Mutations in a minibinder against a bacterial ferredoxin domain protein

The target is a bacterial (2Fe-2S) ferredoxin domain-containing protein.

Target sequence: MEIDAELEAAARAAGVGRGEKHIFLCADASKPKCCDPAIGLQSWDFLKRRLGELGKEAPLILRTKADCLRVCIRGPVAVVYPDGVWYHSCTPEVLDRVVTEHLLGGSPVEEFRIRA

Starting binder sequence: SMSDVQIDVGLMIQLLEAIKRGDKDAAREFERYADEKYEKIIAALEENEEDNEELEDIKSNLLGLLAFKDEYRRIVRAQ

Modelled complex:
Amino acid sequence: MEIDAELEAAARAAGVGRGEKHIFLCADASKPKCCDPAIGLQSWDFLKRRLGELGKEAPLILRTKADCLRVCIRGPVAVVYPDGVWYHSCTPEVLDRVVTEHLLGGSPVEEFRIRA
Amino acid sequence: SMSDVQIDVGLMIQLLEAIKRGDKDAAREFERYADEKYEKIIAALEENEEDNEELEDIKSNLLGLLAFKDEYRRIVRAQ
């Protein structure tokens, strides 16, 4: 239990529970469902770099690589929480818009949004 | 194995949507799944002593799991 508490505290210090938004990207190369694995990996690498370029004064945005988001259309697919907004066609170009306009700017990128 | 530490994000989101609709069985399944994955991720972190891509993947899944647990708590409190 002490190890669990210590590890959870470290995760909280890394931003879990303090981040304004969390983006999950379908980018697992082992068994792609929605796009070519190479495209998924390119998008994941871009997302990591793009978010890493934000200064310390920027809002904290968390990112997680997912193997499957159970939405098998026009990949790569991403979802942003807590907003519940889903995106298709998440190439680096689209992700750049998602970061700038939605994650930082608060306005979902409607052109690529998947409507439920 | 990396499959042991990878959270099924699609499943967790599907369960959270069911929980929003009041599905108590989904809530129990979410809690059971989250606890199981937490234990596997912790075990994998204890076994991995190198700062490499595998460790980054394990940490990423832990952060996602904790974010979904936070979302779960928020949904339940709103009900």

All structures and binding outcomes here are computed predictions, and none comes from an experiment.

The first candidate makes three mutations in the starting binder, which serves as the baseline: Y38F, E56I and L66G. Y38 in helix 2 rests against target D4. In helix 3, E56 forms a salt bridge with target K48, and L66 grazes target A11 and V16. Predicted binding is weaker, so the baseline stays. The model cannot place this binder with confidence, leaving no new contacts to read. Losing a charge pair or putting a flexible glycine in a helix could each be costly, but the effects cannot be separated.

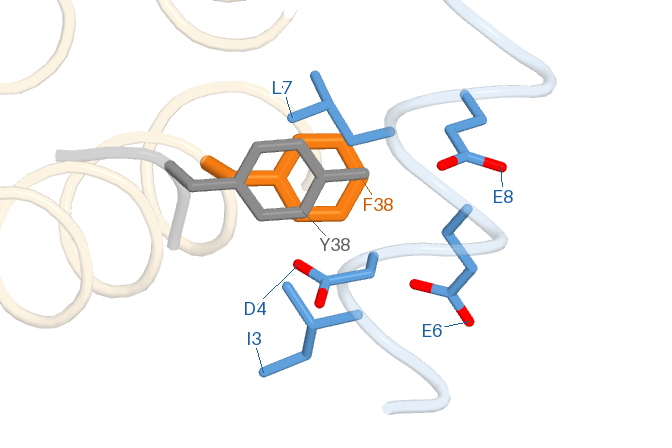
Y38F near target I3, D4, E6, L7 and E8, with the old side chain in gray, the new one in orange and target residues in blue. Dashes in these pictures mark polar contacts in a single prediction; a bond that most other predictions lack is treated as absent in the text.

The next candidate combines Q6Y, L63R and E71I. Loop residue Q6 hydrogen bonds to target D28, while in helix 3, L63 lies against target A11 and V16, and E71 against target Y81. The prediction is about level, and the mutations are not kept. Y6 now contacts target D67, binder R63 retains target V16, and I71 stays on target Y81. Binder E17 gains a hydrogen bond to that tyrosine, but the backbone bonds from binder G10 and S60 to target C68 and T64 disappear. Gains and losses may cancel.

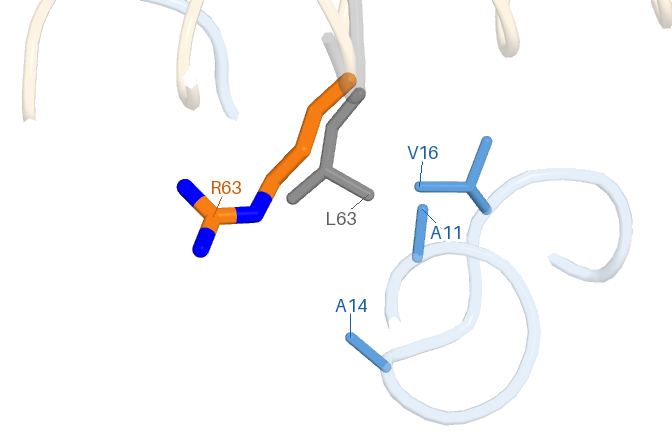
L63R with target A11, A14 and V16.

E53D shortens a helix 3 acid that only brushes target K48 and K65. Predicted binding is essentially unchanged, and so E53 stays. The aspartate has no stable contact with the target, which suggests that the glutamate's loose approach to the lysines contributes little.

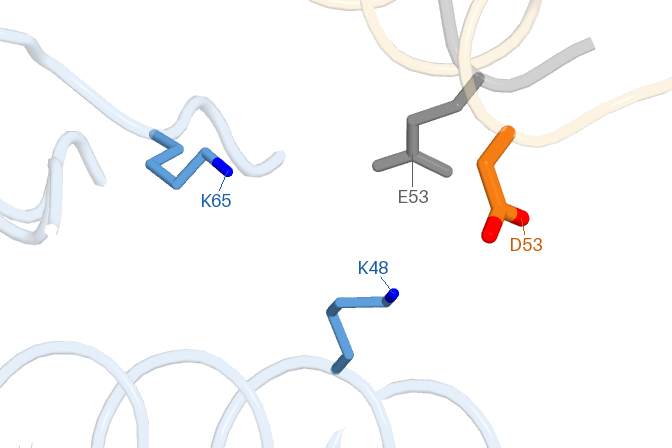
E53D with target K48 and K65.

D8N removes the charge from a binder loop residue that forms a salt bridge with target R70. By the model, this candidate is about as likely to bind as the baseline, which is retained. N8 only skims target C68 and R70. Elsewhere, binder Q6 switches from target D28 to the K65 backbone, binder F68 reaches target Y81, and binder Y38 and I42 leave target D4 and L7. The bridge appears dispensable, though the shifted contacts may compensate for it.

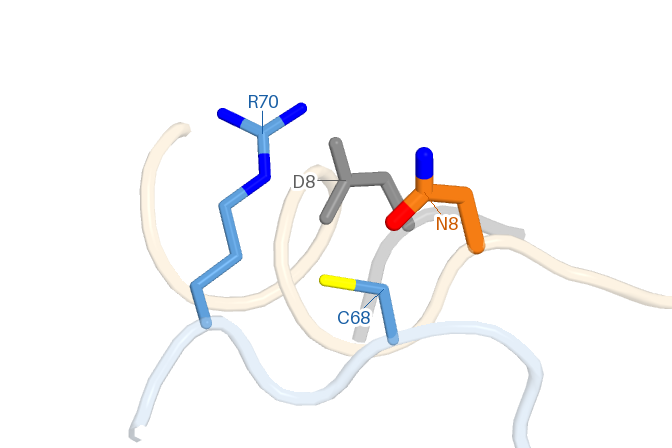
D8N with target C68 and R70.

I42K, D57Y and E71V come together. I42 in helix 2 touches target L7, D57 in helix 3 pairs with target K65, and E71 leans on target Y81. There is no clear predicted gain or loss, and nothing is carried forward. K42 keeps the L7 contact and adds a salt bridge to target D4, as suits a hydrocarbon chain with a charged tip. Y57 merely grazes target D28, V71 has no lasting contact, and binder S60 loses its bond to target T64. The new bridge may offset these losses.

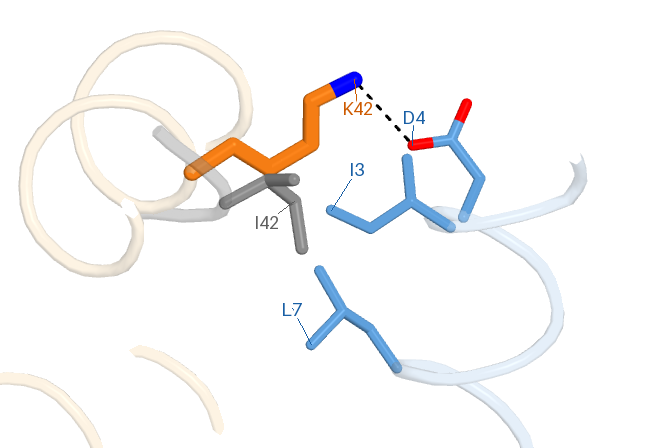
I42K with target I3, D4 and L7.

Another candidate carries E46M, A67E and E71D. Loop residue E46 lightly touches target I3, A67 in helix 3 just reaches target V16 and H22, and E71 rests on target Y81. It comes out about even in the prediction, leaving the baseline in place. E67 lies against target H22 and hydrogen bonds to it, whereas the shorter D71 hardly reaches Y81 and M46 only brushes target L7. Binder Q14, L66 and F68 gain contacts, and binder D57 loses its salt bridge. Any benefit at position 67 could be masked by the other changes.

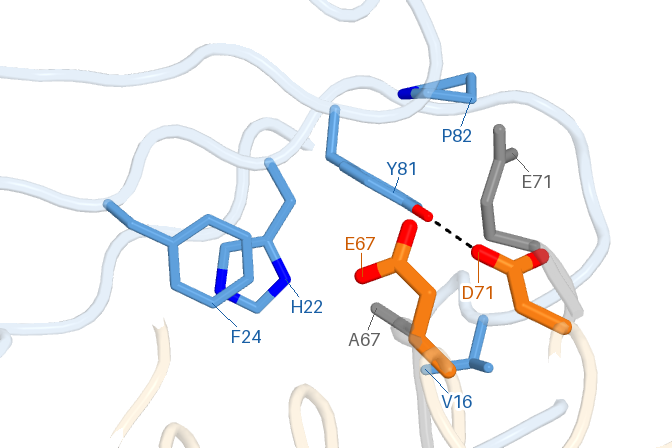
A67E and E71D with target V16, H22, F24, Y81 and P82.

G10A adds a methyl group in helix 1, where the glycine makes a backbone-to-backbone hydrogen bond with target C68. Predicted binding holds roughly steady, and G10 is retained. In place of that bond, A10 sits against target L69 and R70. Binder I13 and F68 gain packing, while binder Q6 and I42 lose their contacts with target D28 and L7. A small side chain seems to fit here without a net benefit.

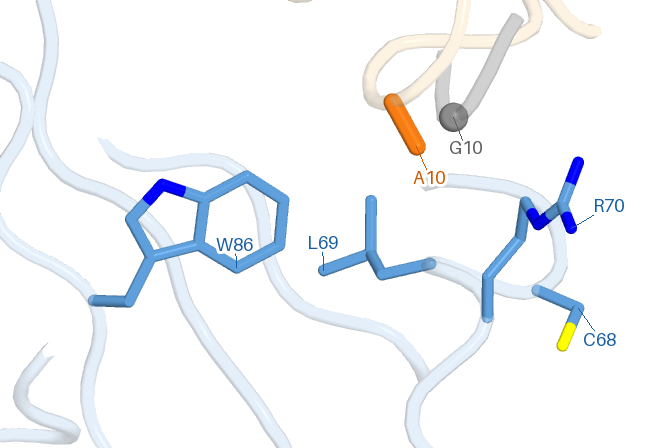
G10A with target C68, L69, R70 and W86.

Q6N shortens the loop amide that hydrogen bonds to target D28. The model finds little difference, so the baseline stands. N6 settles against target D67, as Y6 does. Since quite different side chains are tolerated here, the bond to D28 is probably not essential.

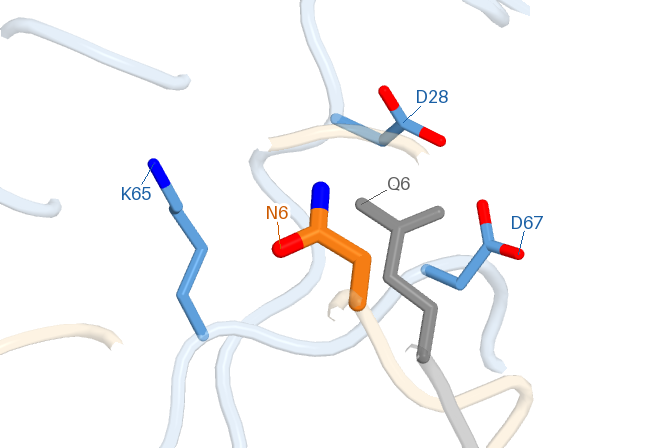
Q6N with target D28, K65 and D67.

The following candidate has L45P, N61Q and D70S. Loop residue L45 contacts target L7. In helix 3, N61 has no consistent partner on the target, and D70 forms a salt bridge with target R12. The set is predicted to strengthen binding and becomes the baseline. The longer Q61 hydrogen bonds to the backbone of target K65, P45 makes no steady contact, and S70 skims target G17. Binder Y38 and I42 lose their packing, and binder R73 no longer sits near the like charge of target R12. The new bond and reduced repulsion are plausible reasons, but no single mutation can take the credit.

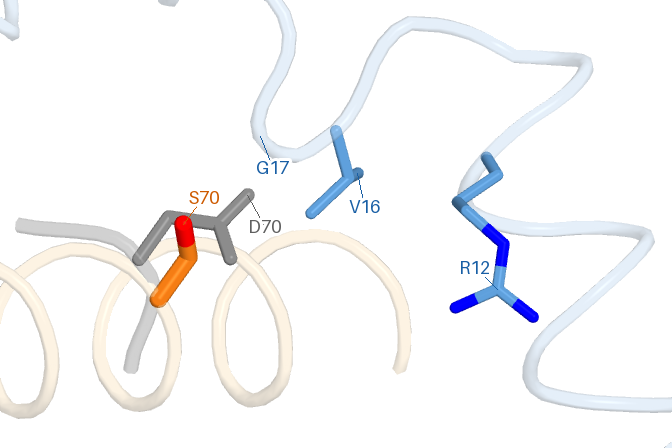
D70S with target R12, V16 and G17.

I13M replaces a branched helix 1 residue that nestles against target Y81 and W86. The result is a large predicted loss, and I13 stays. M13 still touches both rings and adds target V79, while binder Q6 meets target D67 and binder E56 pairs with target R63. These contacts do not explain the loss. Possibly the stiffer isoleucine fits this aromatic surface better than a flexible methionine.

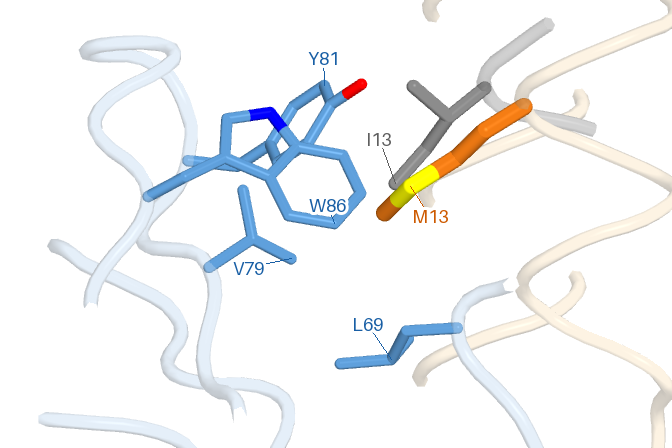
I13M with target L69, V79, Y81 and W86.

V9L, L11D and D57Y are tried as a set. In helix 1, V9 sits among target F24, A66 and L69, and L11 grazes target R70. D57 is the acid that pairs with target K65 in the starting design. This candidate is far less likely to bind, by the model, and is dropped. No reliable bound arrangement emerges. Because D57Y is tolerated in an earlier combination, suspicion falls on helix 1, where leucine may crowd the valine's site and aspartate may destabilize the helix. Neither is tested alone.

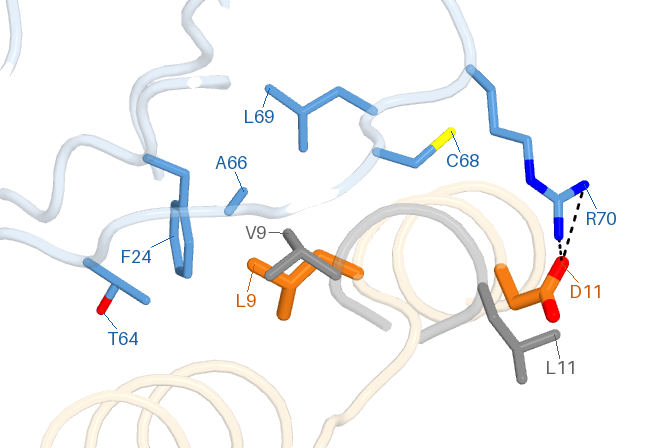
V9L and L11D with target F24, T64, A66, C68, L69 and R70.

S70R puts a long, positive side chain in helix 3, where serine makes only faint contact with target G17. It comes out ahead in the prediction and joins the baseline. Binder R70 lies against target V16 and G17 without forming a salt bridge. The likely advantage is reach, with the long side chain covering a target loop that serine scarcely meets.

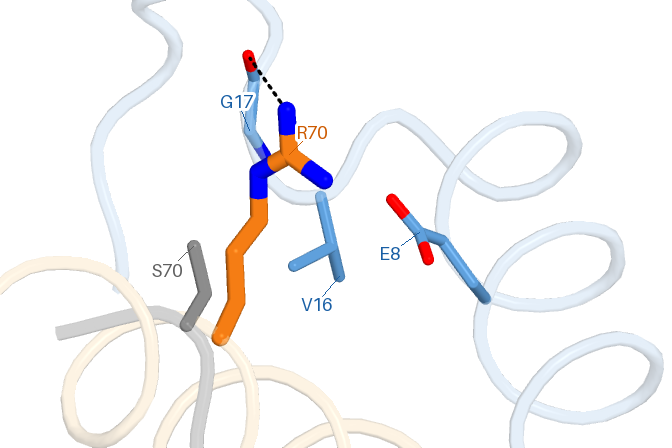
S70R with target E8, V16 and G17.

L62N, F68I and R70A all fall in helix 3. Binder L62 touches target L7, F68 lies against target F24 and Y81, and binder R70 covers target V16 and G17. Predicted binding is much weaker, and the baseline is unchanged. N62 loses steady contact, I68 keeps only F24, and A70 just brushes V16. Helix 1 gains contacts through I13, Q14 and L16, but its V9 leaves target L69. Thinner packing along helix 3 is the probable cause, though each mutation's share is unknown.

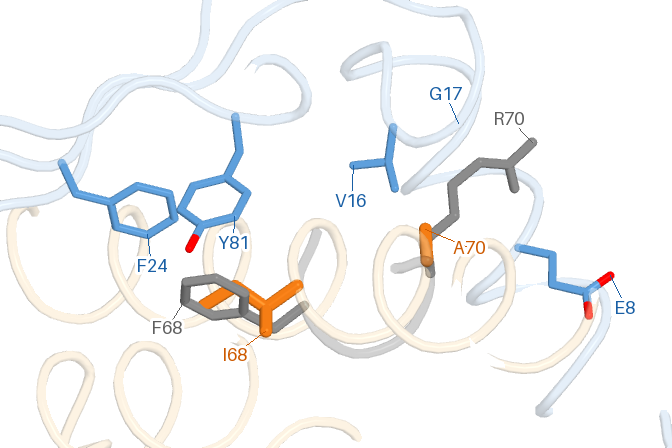
R70A and F68I with target E8, V16, G17, F24 and Y81.

E71I now appears alone, replacing the glutamate that rests on target Y81. It comes out behind in the prediction and is not kept. I71 touches the same ring, so the contacts offer no explanation. Isoleucine, valine and aspartate all occur here in earlier combinations with level outcomes, where the accompanying mutations or the different baseline may hide a cost.

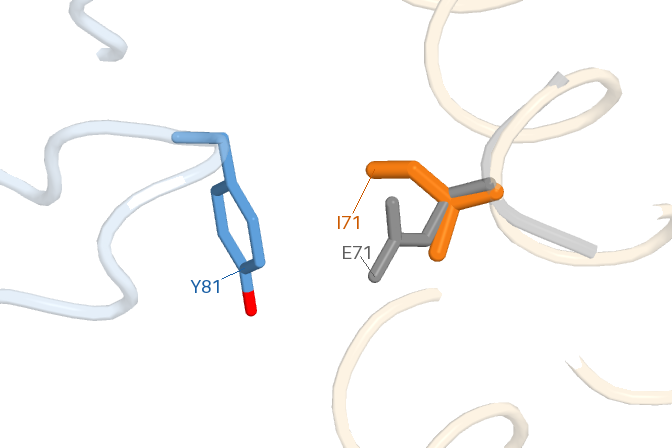
E71I with target Y81.

E56Q swaps a helix 3 acid for its neutral amide. In the current baseline, E56 forms a salt bridge with target R63. The mutation is predicted to weaken binding, so E56 remains. Q56 has no stable target contact, although binder E31 and Y72 pick up target M1 and binder R73 pairs with target E8. Glutamine is nearly the same size as glutamate, which points to charge as the useful feature. The predicted loss for the combination containing E56I is consistent with that.

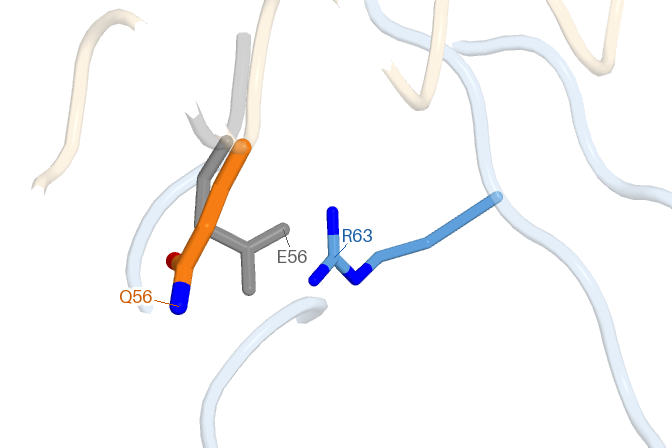
E56Q with target R63.

A67T enlarges a helix 3 residue that has only glancing contact with target V16 and H22. The predicted gain is large, and this candidate becomes the baseline. T67 hydrogen bonds to target H22 and fits against both H22 and F24, while binder E71 gains contact with target P82. Threonine offers a hydroxyl for the histidine and a methyl for the neighboring ring. Glutamate here also bonds to H22, without an overall gain in its combination, so the compact, uncharged shape and the F24 contact may be what matter.

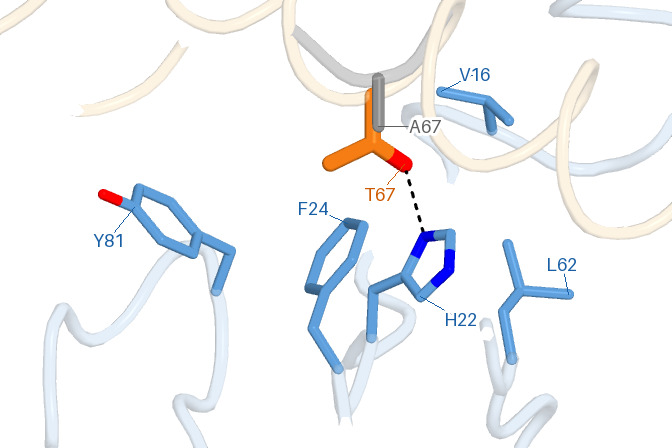
A67T with target V16, H22, F24, L62 and Y81.

The best design overall carries L45P, N61Q, A67T and D70R, the arginine arriving by way of serine. Its predicted binding is far stronger than that of the start, and its interface is modelled with confidence.

Final binder sequence: SMSDVQIDVGLMIQLLEAIKRGDKDAAREFERYADEKYEKIIAAPEENEEDNEELEDIKSQLLGLLTFKREYRRIVRAQ

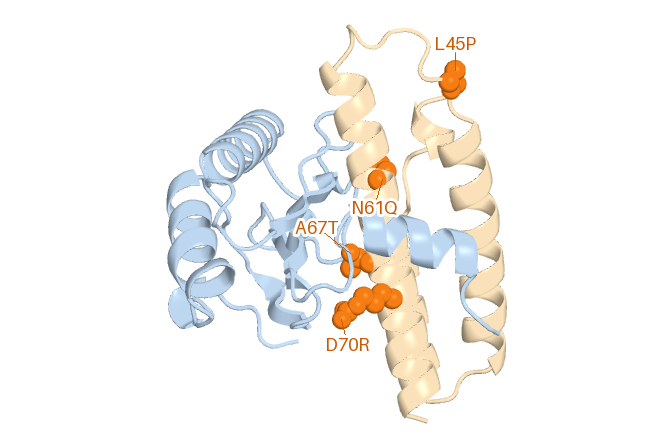
The whole final complex, with the target in pale blue, the binder in pale orange and the side chains that differ from the start as orange spheres.

The predictions favor a binder that closely covers the target's strand residues H22, F24, Y81 and W86. In binder helix 1, that means compact, branched hydrophobic residues at V9 and I13, with G10 bonding to the target C68 backbone. In helix 3, it means a small hydrogen-bonding residue at T67, an aromatic at F68 and glutamate at 71. Around this center, the model prefers a long side chain at binder 70 for the target G17 loop, and an acid at binder 56, although its salt bridge is not seen in the final complex. Binder S60 and Q61 hydrogen bond to target T64 and K65, and binder Y38 and L66 cover target L7.

Single mutations support the preferences at binder 13, 56, 67, 70 and 71, while binder 6, 8, 10 and 53 tolerate conservative changes. The predictions argue against methionine at 13, a neutral residue at 56 and isoleucine at 71. On the less certain evidence of combined mutations, they also disfavor enlarging V9, placing an acid at 11 or a glycine at 66, and stripping hydrophobic contact from binder L62 and F68.